Interviewer: How does a nanobody grip a site where an exposed, greasy loop lies beside helices that mix hydrocarbon with charge? The target is a probable Fe(2+)-trafficking protein from Francisella tularensis subsp. holarctica.

The target sequence is MTKVFCKKYHQELDAIPFQPLPGELGKKIHNEISNKAWQAWLAHQTILINEYRLNLIEPKAKEFLKEEMYKFLFEGKEEKPEQFSEI

The starting nanobody is QVQLVESGGGLVQAGGSLRLSCAASGATSSLYVMTWFRQAPGKEREFVAAVEVKTGSTTYLPSVKGRFTISRDNAKNTVYLQMSSLKPEDTAVYYCGGKEVSDFGFIVLRQYWGQGTQVTVSS

Folding the sequences together gives this model.
């Protein structure tokens, strides 16, 4: 089981088993993002496609998803939900 | 749509060899990567090997590296898994997979799976 230090969750977690996307961004994700974080992005991507009714042929939709992926994986705050649960 | 059909599984003694085949049909030009996964009874599906369609770049599960070789025949749209030095621990149903990404390579569109082929390695 290969581990990676996940930049989204700031801890050592199971790596994505193989490069998830082509190109340099795919290599970066493979090296820096856990499988857990990648699966969370795929679920979030589905939500974005449906909520915004994205037409995936359109370049603007593709650019939007690329930006959201980068923000989701690399620019979001690490979340620690344990201390402030509101009943 | 892409259809994937595996073949080549069977019963083999430890130390032996098998070659699995995965024939791909349909809109195969959109596939980014073809893979082999396996699932033993009571365990989760485990990555075994991948080959990128355009580059031929390969990735292996560390425990099979050096024993298994993934390859692709572009003319036949077929991916192979040559398995050597087989161990009882390799006993599983082996699944061929394919992952489709968008033309720009930033969006995962579809994950395809075959039906699986049984590999049993006896001691």
């Amino acid at each position: 089981m290969t581990k990676v230090f996940c930049k989204k969750y700031h801890q050592e977690l199971d790596a994505i088993p193989f490069q998830p996307l082509p190109g340099e961004l795919g290599k970066k994700i493979h090296n820096e993002i856990s499988n857990k974080a990648w699966q969370a992005w795929l679920a979030h991507q589905t939500i974005l496609i449906n909520e915004y009714r994205l037409n995936l042929i359109e370049p603007k939709a593709k650019e939007f998803l690329k930006e959201e992926m980068y923000k989701f994986l690399f620019e979001g705050k690490e979340e620690k939900p344990e201390q402030f649960s509101e009943i | 749509q892409v259809q994937l059909v595996e073949s080549g599984g069977g019963l083999v003694q430890a130390g032996g060899s098998l070659r699995l085949s995965c024939a791909a049909s349909g809109a195969t030009s959109s596939l980014y990567v073809m893979t082999w996964f396996r699932q033993a009874p009571g365990k989760e599906r485990e990555f075994v090997a991948a080959v990128e369609v355009k580059t031929g770049s390969t990735t292996y599960l560390p425990s099979v590296k050096g024993r298994f070789t993934i390859s692709r025949d572009n003319a036949k749209n077929t991916v192979y898994l040559q398995m050597s030095s087989l161990k009882p621990e390799d006993t599983a149903v082996y699944y061929c997979g394919g992952k489709e990404v968008s033309d720009f390579g930033f969006i995962v569109l579809r994950q395809y799976w075959g039906q699986g082929t049984q590999v049993t390695v006896s001691s």

Designer: It has to cover nonpolar surface while satisfying nearby polar groups. At the start, binder residues from CDR1, CDR2, CDR3 and the framework surround the target's Phe18. The binder's Tyr32 lies along the same loop, while CDR3 reaches the helices. All structures and outcomes here are computed, not measured. Numbering runs sequentially along each chain, without an antibody scheme.

Interviewer: The first variant swaps in Y32N in CDR1 and D103E in CDR3. What do the original residues do?

Designer: Tyr32 hydrogen-bonds to the backbone of target Gln19 and Leu21 and rests against Pro20, Leu21 and Pro22. Asp103 forms a salt bridge with target Lys62. The modelled interface deteriorates sharply, leaving no reliable pose. Glutamate keeps the charge, so I suspect the lost ring.

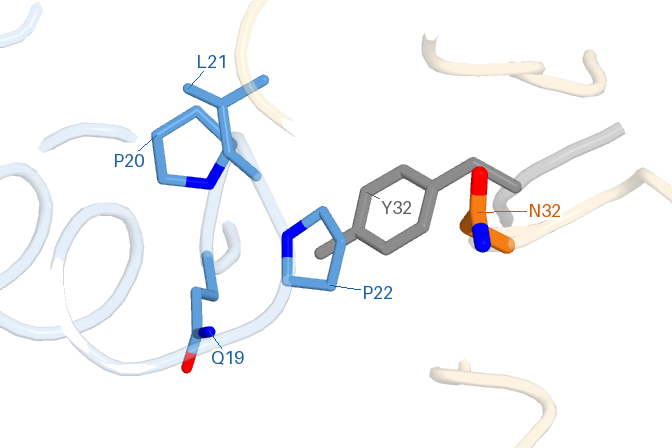
Y32N beside target Gln19 to Pro22, with the old side chain gray, the new one orange and target residues blue. Each close-up shows one of several predicted models, with close polar atoms joined by dashes; the description keeps to bonds found in a majority of the models.

Interviewer: What about Y32M with F106M?

Designer: Besides Tyr32, that replaces CDR3's Phe106, which touches target Leu25 and Lys66. The pair is predicted to destabilize the complex greatly, and its placement becomes uncertain. Flexible methionine may be a poor substitute for either flat ring.

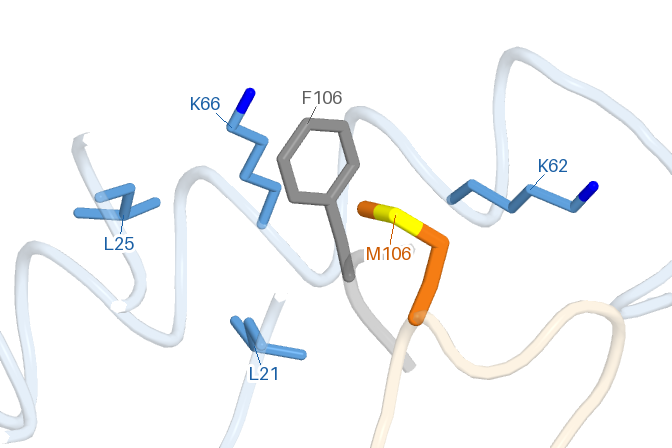
F106M with target Leu21, Leu25, Lys62 and Lys66.

Interviewer: And V33A with S57T?

Designer: Val33 in CDR1 touches target Phe18; Ser57 in CDR2 has no consistent partner. The modelled interface improves, and this becomes the parent sequence, the basis for further swaps. Ala33 still meets Phe18, Thr57 has no steady contact, and the binder's Lys99 eases off Phe18. These contacts don't explain the gain.

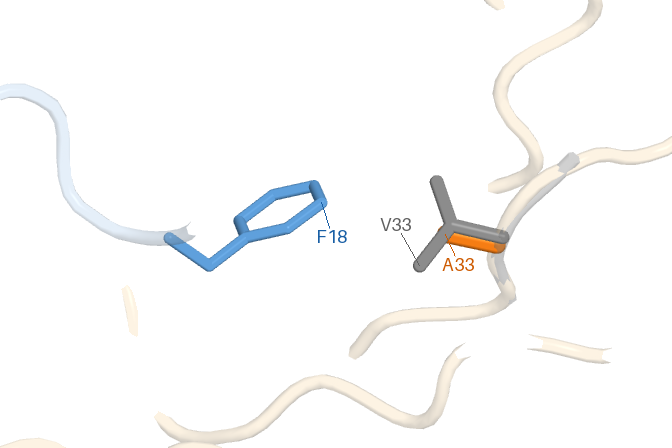
V33A next to target Phe18.

Interviewer: How does CDR3 take F106R plus L109P?

Designer: Phe106 lies against the target helices, and Leu109 only grazes target Leu56. A large destabilization is predicted, with no dependable pose. Proline restricts the backbone and removes an amide hydrogen, which could distort CDR3, though arginine may contribute.

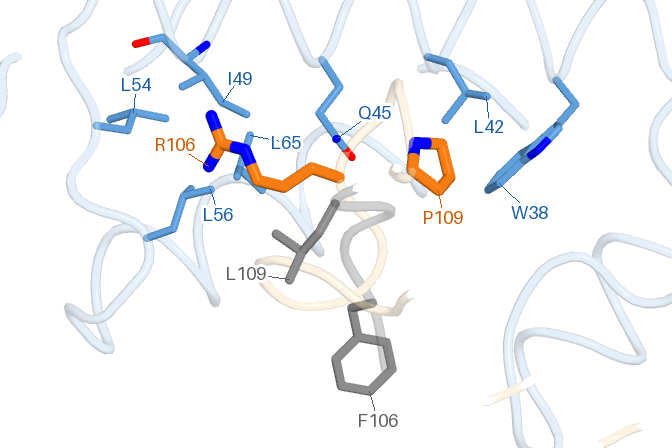
F106R and L109P, overlaid on the earlier pose, with target residues including Leu42, Gln45, Leu56 and Leu65.

Interviewer: Suppose L109P comes with I107V instead?

Designer: Ile107, also in CDR3, nestles among target Leu56, Lys62 and Leu65. The modelled interface deteriorates severely, and the binder finds no clear position. The shared proline is the natural suspect, although valine also offers less hydrocarbon to that patch.

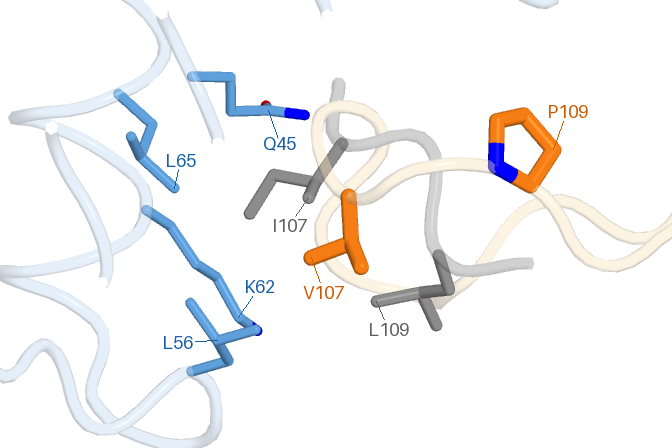
I107V and L109P near target Gln45, Leu56, Lys62 and Leu65.

Interviewer: What happens with A33V and K99I?

Designer: Ala33 touches target Phe18, while CDR3's Lys99 just brushes Phe18 and Pro20. These swaps are predicted to stabilize the complex, and both enter the parent sequence. Val33 and Ile99 both press on Phe18, and the binder's Leu109 settles against target Leu56. Since Val33 merely restores the original, the likelier cause is isoleucine replacing a charge beside the aromatic ring.

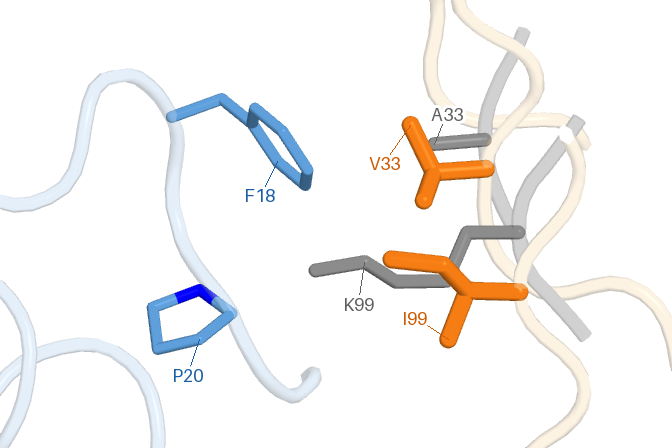
K99I and A33V by target Phe18 and Pro20.

Interviewer: Next comes Y32L with D103F.

Designer: Tyr32 now lies along target Gln19 through Pro22, and Asp103 still pairs with target Lys62. The modelled interface deteriorates drastically, with no credible pose. Neither new side chain can hydrogen-bond or carry charge, so added hydrophobicity apparently cannot replace what is lost.

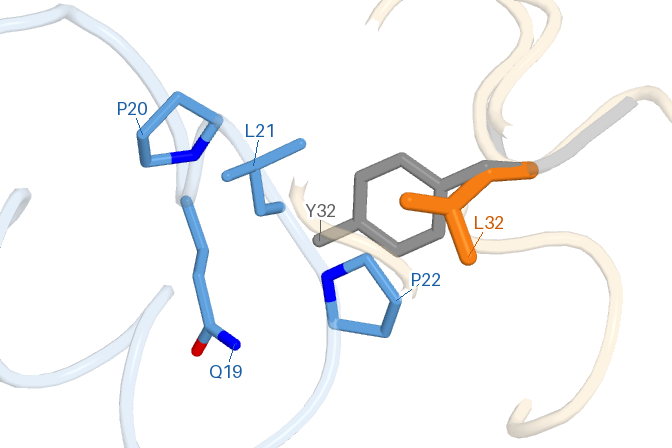
Y32L, overlaid on the earlier pose, with target Gln19 to Pro22.

Interviewer: And T59N together with F106R?

Designer: Thr59 in CDR2 borders target Phe18, and Phe106 now leans on target Lys66. The modelled interface improves, so both swaps are carried forward. Asn59 and Arg106 keep those same partners. Arginine may suit a helix face that also carries Glu63, but no salt bridge appears, and neither swap can take sole credit. Its acceptance here does cast more suspicion on the earlier Pro109.

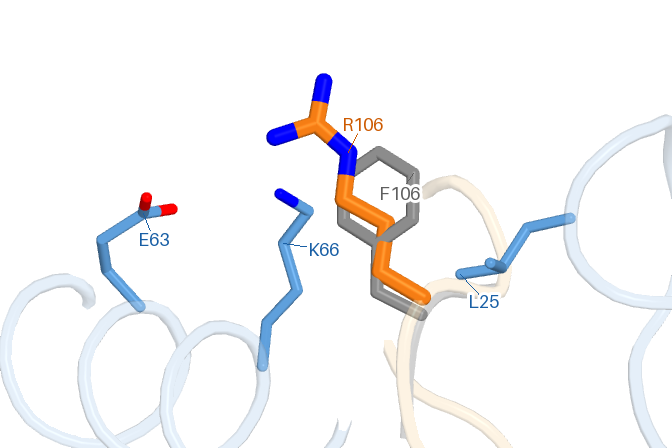
F106R with target Leu25, Glu63 and Lys66.

Interviewer: What do T35I and G105D do?

Designer: Thr35 in CDR1 contacts target Phe18; Gly105 in CDR3 skims target Leu21 and Pro22. The variant is predicted to destabilize the complex. Ile35 keeps Phe18, but Asp105 takes over the salt bridge to target Lys62 from Asp103, and the binder's Arg106 moves from target Lys66 to Pro22. The new acid seems to rearrange CDR3 for no net gain.

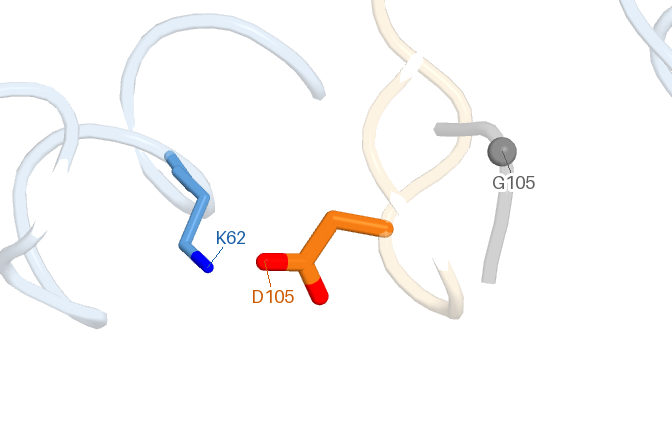
G105D and target Lys62, with the old binder overlaid on the new pose.

Interviewer: How about Y32I and N59L?

Designer: Both sites face the target loop, Tyr32 at Gln19 through Pro22 and Asn59 at Phe18. Here the modelled interface deteriorates steeply, and no pose is trustworthy. Branched isoleucine probably cannot reproduce tyrosine's flat face or polar reach, while leucine's share is unclear.

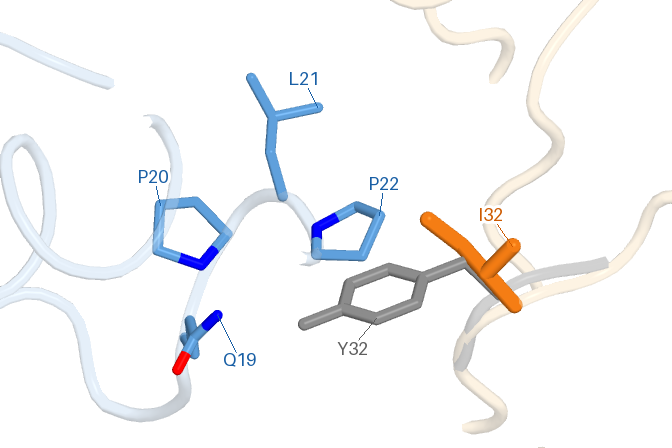
Y32I, overlaid on the earlier pose, beside target Gln19 to Pro22.

Interviewer: Then A50D with I99V?

Designer: Ala50 in CDR2 and Ile99 both line the pocket for target Phe18. The prediction is a strongly destabilized complex with no settled arrangement. Burying a carboxylate beside a phenyl ring is costly and probably outweighs trimming the isoleucine.

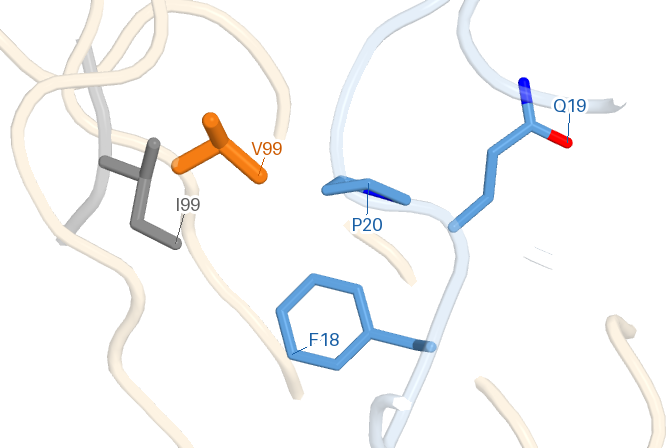
I99V near target Phe18, Gln19 and Pro20.

Interviewer: What of Y32W and V108P?

Designer: Tyr32 holds the target loop. Val108 in CDR3 touches target Trp38 and Leu42, and its backbone hydrogen-bonds to Gln45. The modelled interface deteriorates greatly, although a pose survives. Pro108 keeps those contacts and adds Leu21, but Trp32 loses Pro20 and the hydrogen bond to Leu21. The binder's Phe47 and Asn59 leave target Phe18, with Asn59 bonding to the Pro17 backbone instead. The bulkier ring or the proline may shift the whole fit.

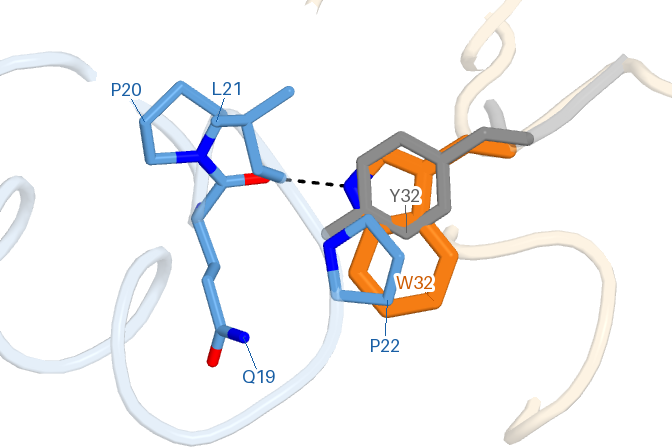
Y32W against target Gln19 to Pro22.

Interviewer: And Y32H with A50N?

Designer: Tyr32 bonds to the target loop's backbone, and Ala50 sits against its Phe18. This pair is predicted to destabilize the complex heavily, leaving the pose undefined. Histidine is aromatic but shorter, and asparagine brings a larger, polar group into a greasy pocket. Either could be responsible.

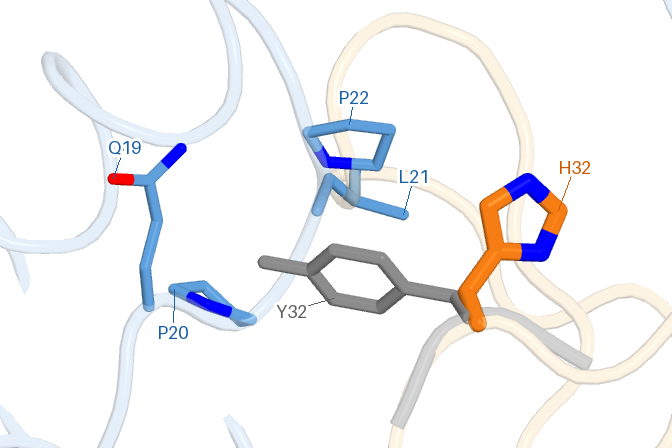
Y32H, overlaid on the earlier pose, with target Gln19 to Pro22.

Interviewer: What if V33A returns alongside I99E?

Designer: Val33 and Ile99 both touch target Phe18. The modelled interface deteriorates dramatically, and no convincing pose remains. Ala33 was acceptable earlier, which points to the charge of Glu99 beside the ring.

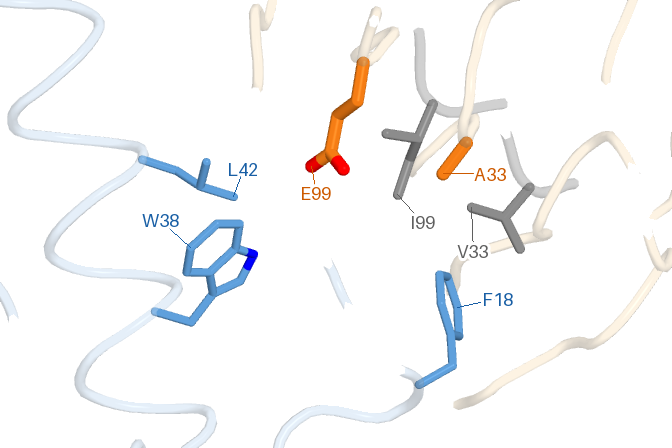
I99E and V33A with target Phe18, Trp38 and Leu42.

Interviewer: Take N59T with V101L.

Designer: Asn59 borders target Phe18, and CDR3's Val101 rests on target Pro22. Destabilization is predicted, though less severe. Thr59 keeps Phe18 and Leu101 reaches Leu21 as well as Pro22, but the binder's Tyr32 stops lying against target Gln19. Leucine may crowd the loop, or the reversion may surrender a benefit of asparagine.

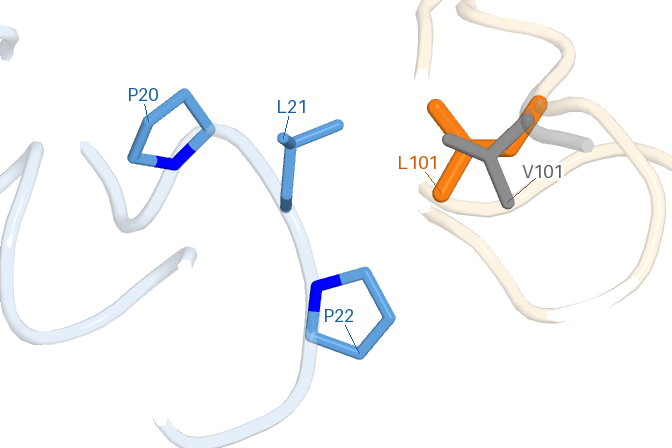
V101L beside target Pro20, Leu21 and Pro22.

Interviewer: What about D103T and R106N?

Designer: They remove Asp103's salt bridge to target Lys62 and the arginine lying on target Lys66. The modelled interface is essentially unchanged, and the parent sequence stays. Thr103 hardly reaches Lys62, while Asn106 maintains contact with Lys66. These charges seem dispensable, at least together, perhaps because water competes for exposed charged groups.

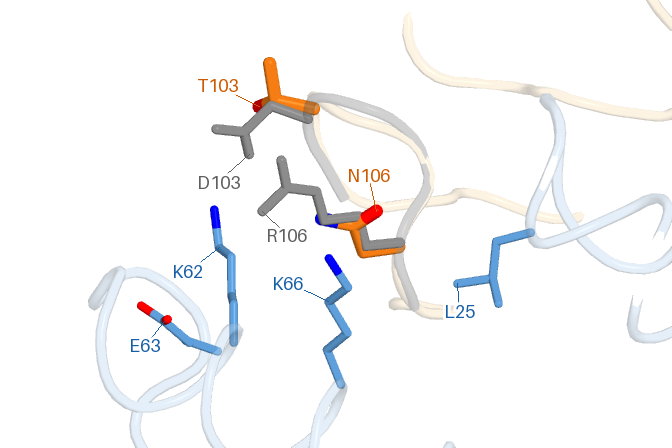
R106N and D103T near target Leu25, Lys62, Glu63 and Lys66.

Interviewer: And N59V with L109V?

Designer: Asn59 meets target Phe18, and Leu109 covers target Leu56. The modelled interface deteriorates. Each valine makes only glancing contact, Val59 with Pro17 and Phe18 and Val109 with Leu56, and the binder's Tyr32 loses its packing against target Gln19. Short, branched side chains probably lack the reach or shape for these spots.

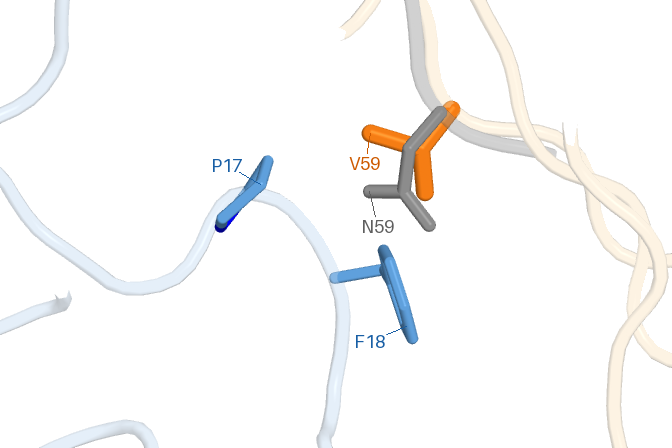
N59V by target Pro17 and Phe18.

Interviewer: How does A50L combine with R106N?

Designer: Ala50 adjoins target Phe18, and Arg106 lies on target Lys66. Together the swaps are predicted to destabilize the complex substantially. Leu50 touches Phe18, but the binder's Asn59 loses that ring and Tyr32 loses its packing on target Gln19. Asn106 only skirts target Leu21, Leu25, Lys66 and Met69. As Asn106 was tolerated before, leucine probably overfills the pocket.

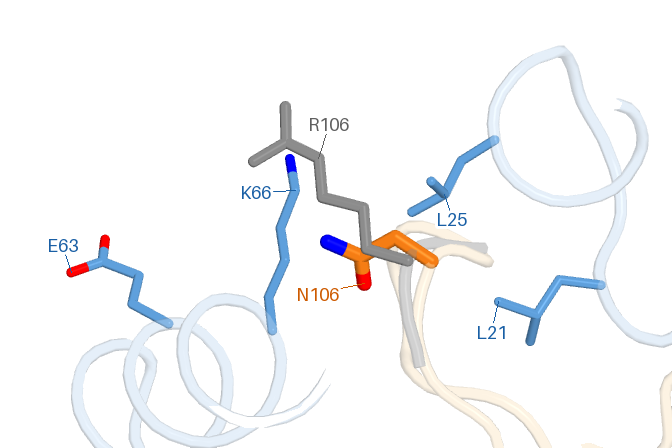
R106N among target Leu21, Leu25, Glu63 and Lys66.

Interviewer: And Y32N with G105Y?

Designer: Tyr32 spans target Gln19 through Pro22, while Gly105 lightly touches Leu21 and Pro22. The modelled interface deteriorates sharply, without a dependable pose. A tyrosine at 105 apparently cannot compensate for the one lost at 32, and may itself crowd CDR3.

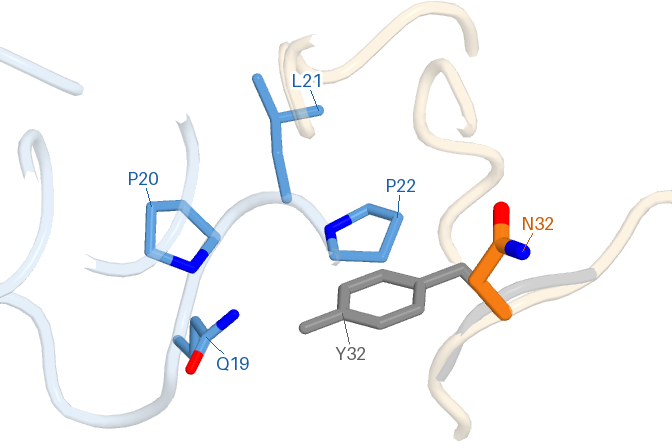
Y32N, overlaid on the earlier pose, next to target Gln19 to Pro22.

Interviewer: Which design comes out best overall?

Designer: The parent sequence carrying S57T, T59N, K99I and F106R. Its modelled interface is confident and greatly improved over the start.

Its sequence is QVQLVESGGGLVQAGGSLRLSCAASGATSSLYVMTWFRQAPGKEREFVAAVEVKTGTTNYLPSVKGRFTISRDNAKNTVYLQMSSLKPEDTAVYYCGGIEVSDFGRIVLRQYWGQGTQVTVSS

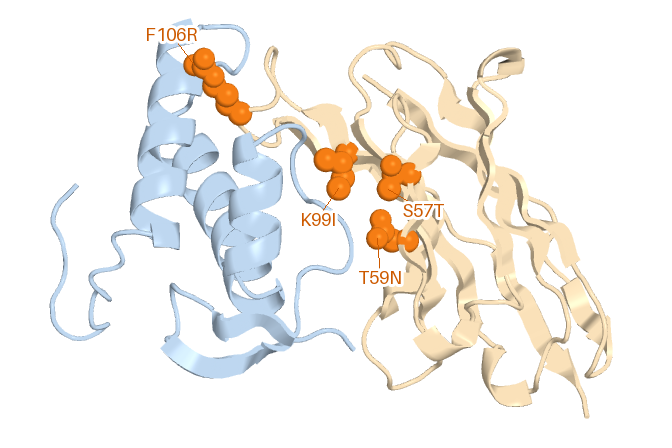
The final complex, with the target pale blue, the binder pale orange and side chains that differ from the start as orange spheres.

Interviewer: So what does this target want from a binder?

Designer: The predictions favor a snug, uncharged pocket for target Phe18, built from binder Val33, Thr35, Phe47, Ala50, Asn59 and Ile99. Position 50 does best small, 99 hydrophobic, and 59 accepts a polar amide. They also favor Tyr32, offering a ring and hydrogen bonds to target Gln19 through Pro22. Every variant replacing it fares far worse, though each carries a second swap.

Across the helices and nearby loop, they favor nonpolar CDR3 side chains: Ile107 on target Lys62, Leu65 and Lys66, Val108 on Trp38 and Leu42 with its backbone bonded to Gln45, and Leu109 on Leu56. Binder positions 103 and 106 tolerate neutral polar residues. The changes to avoid, on these predictions, are losing Tyr32, putting charge beside target Phe18, enlarging Ala50 or Gly105, and introducing proline at 108 or 109.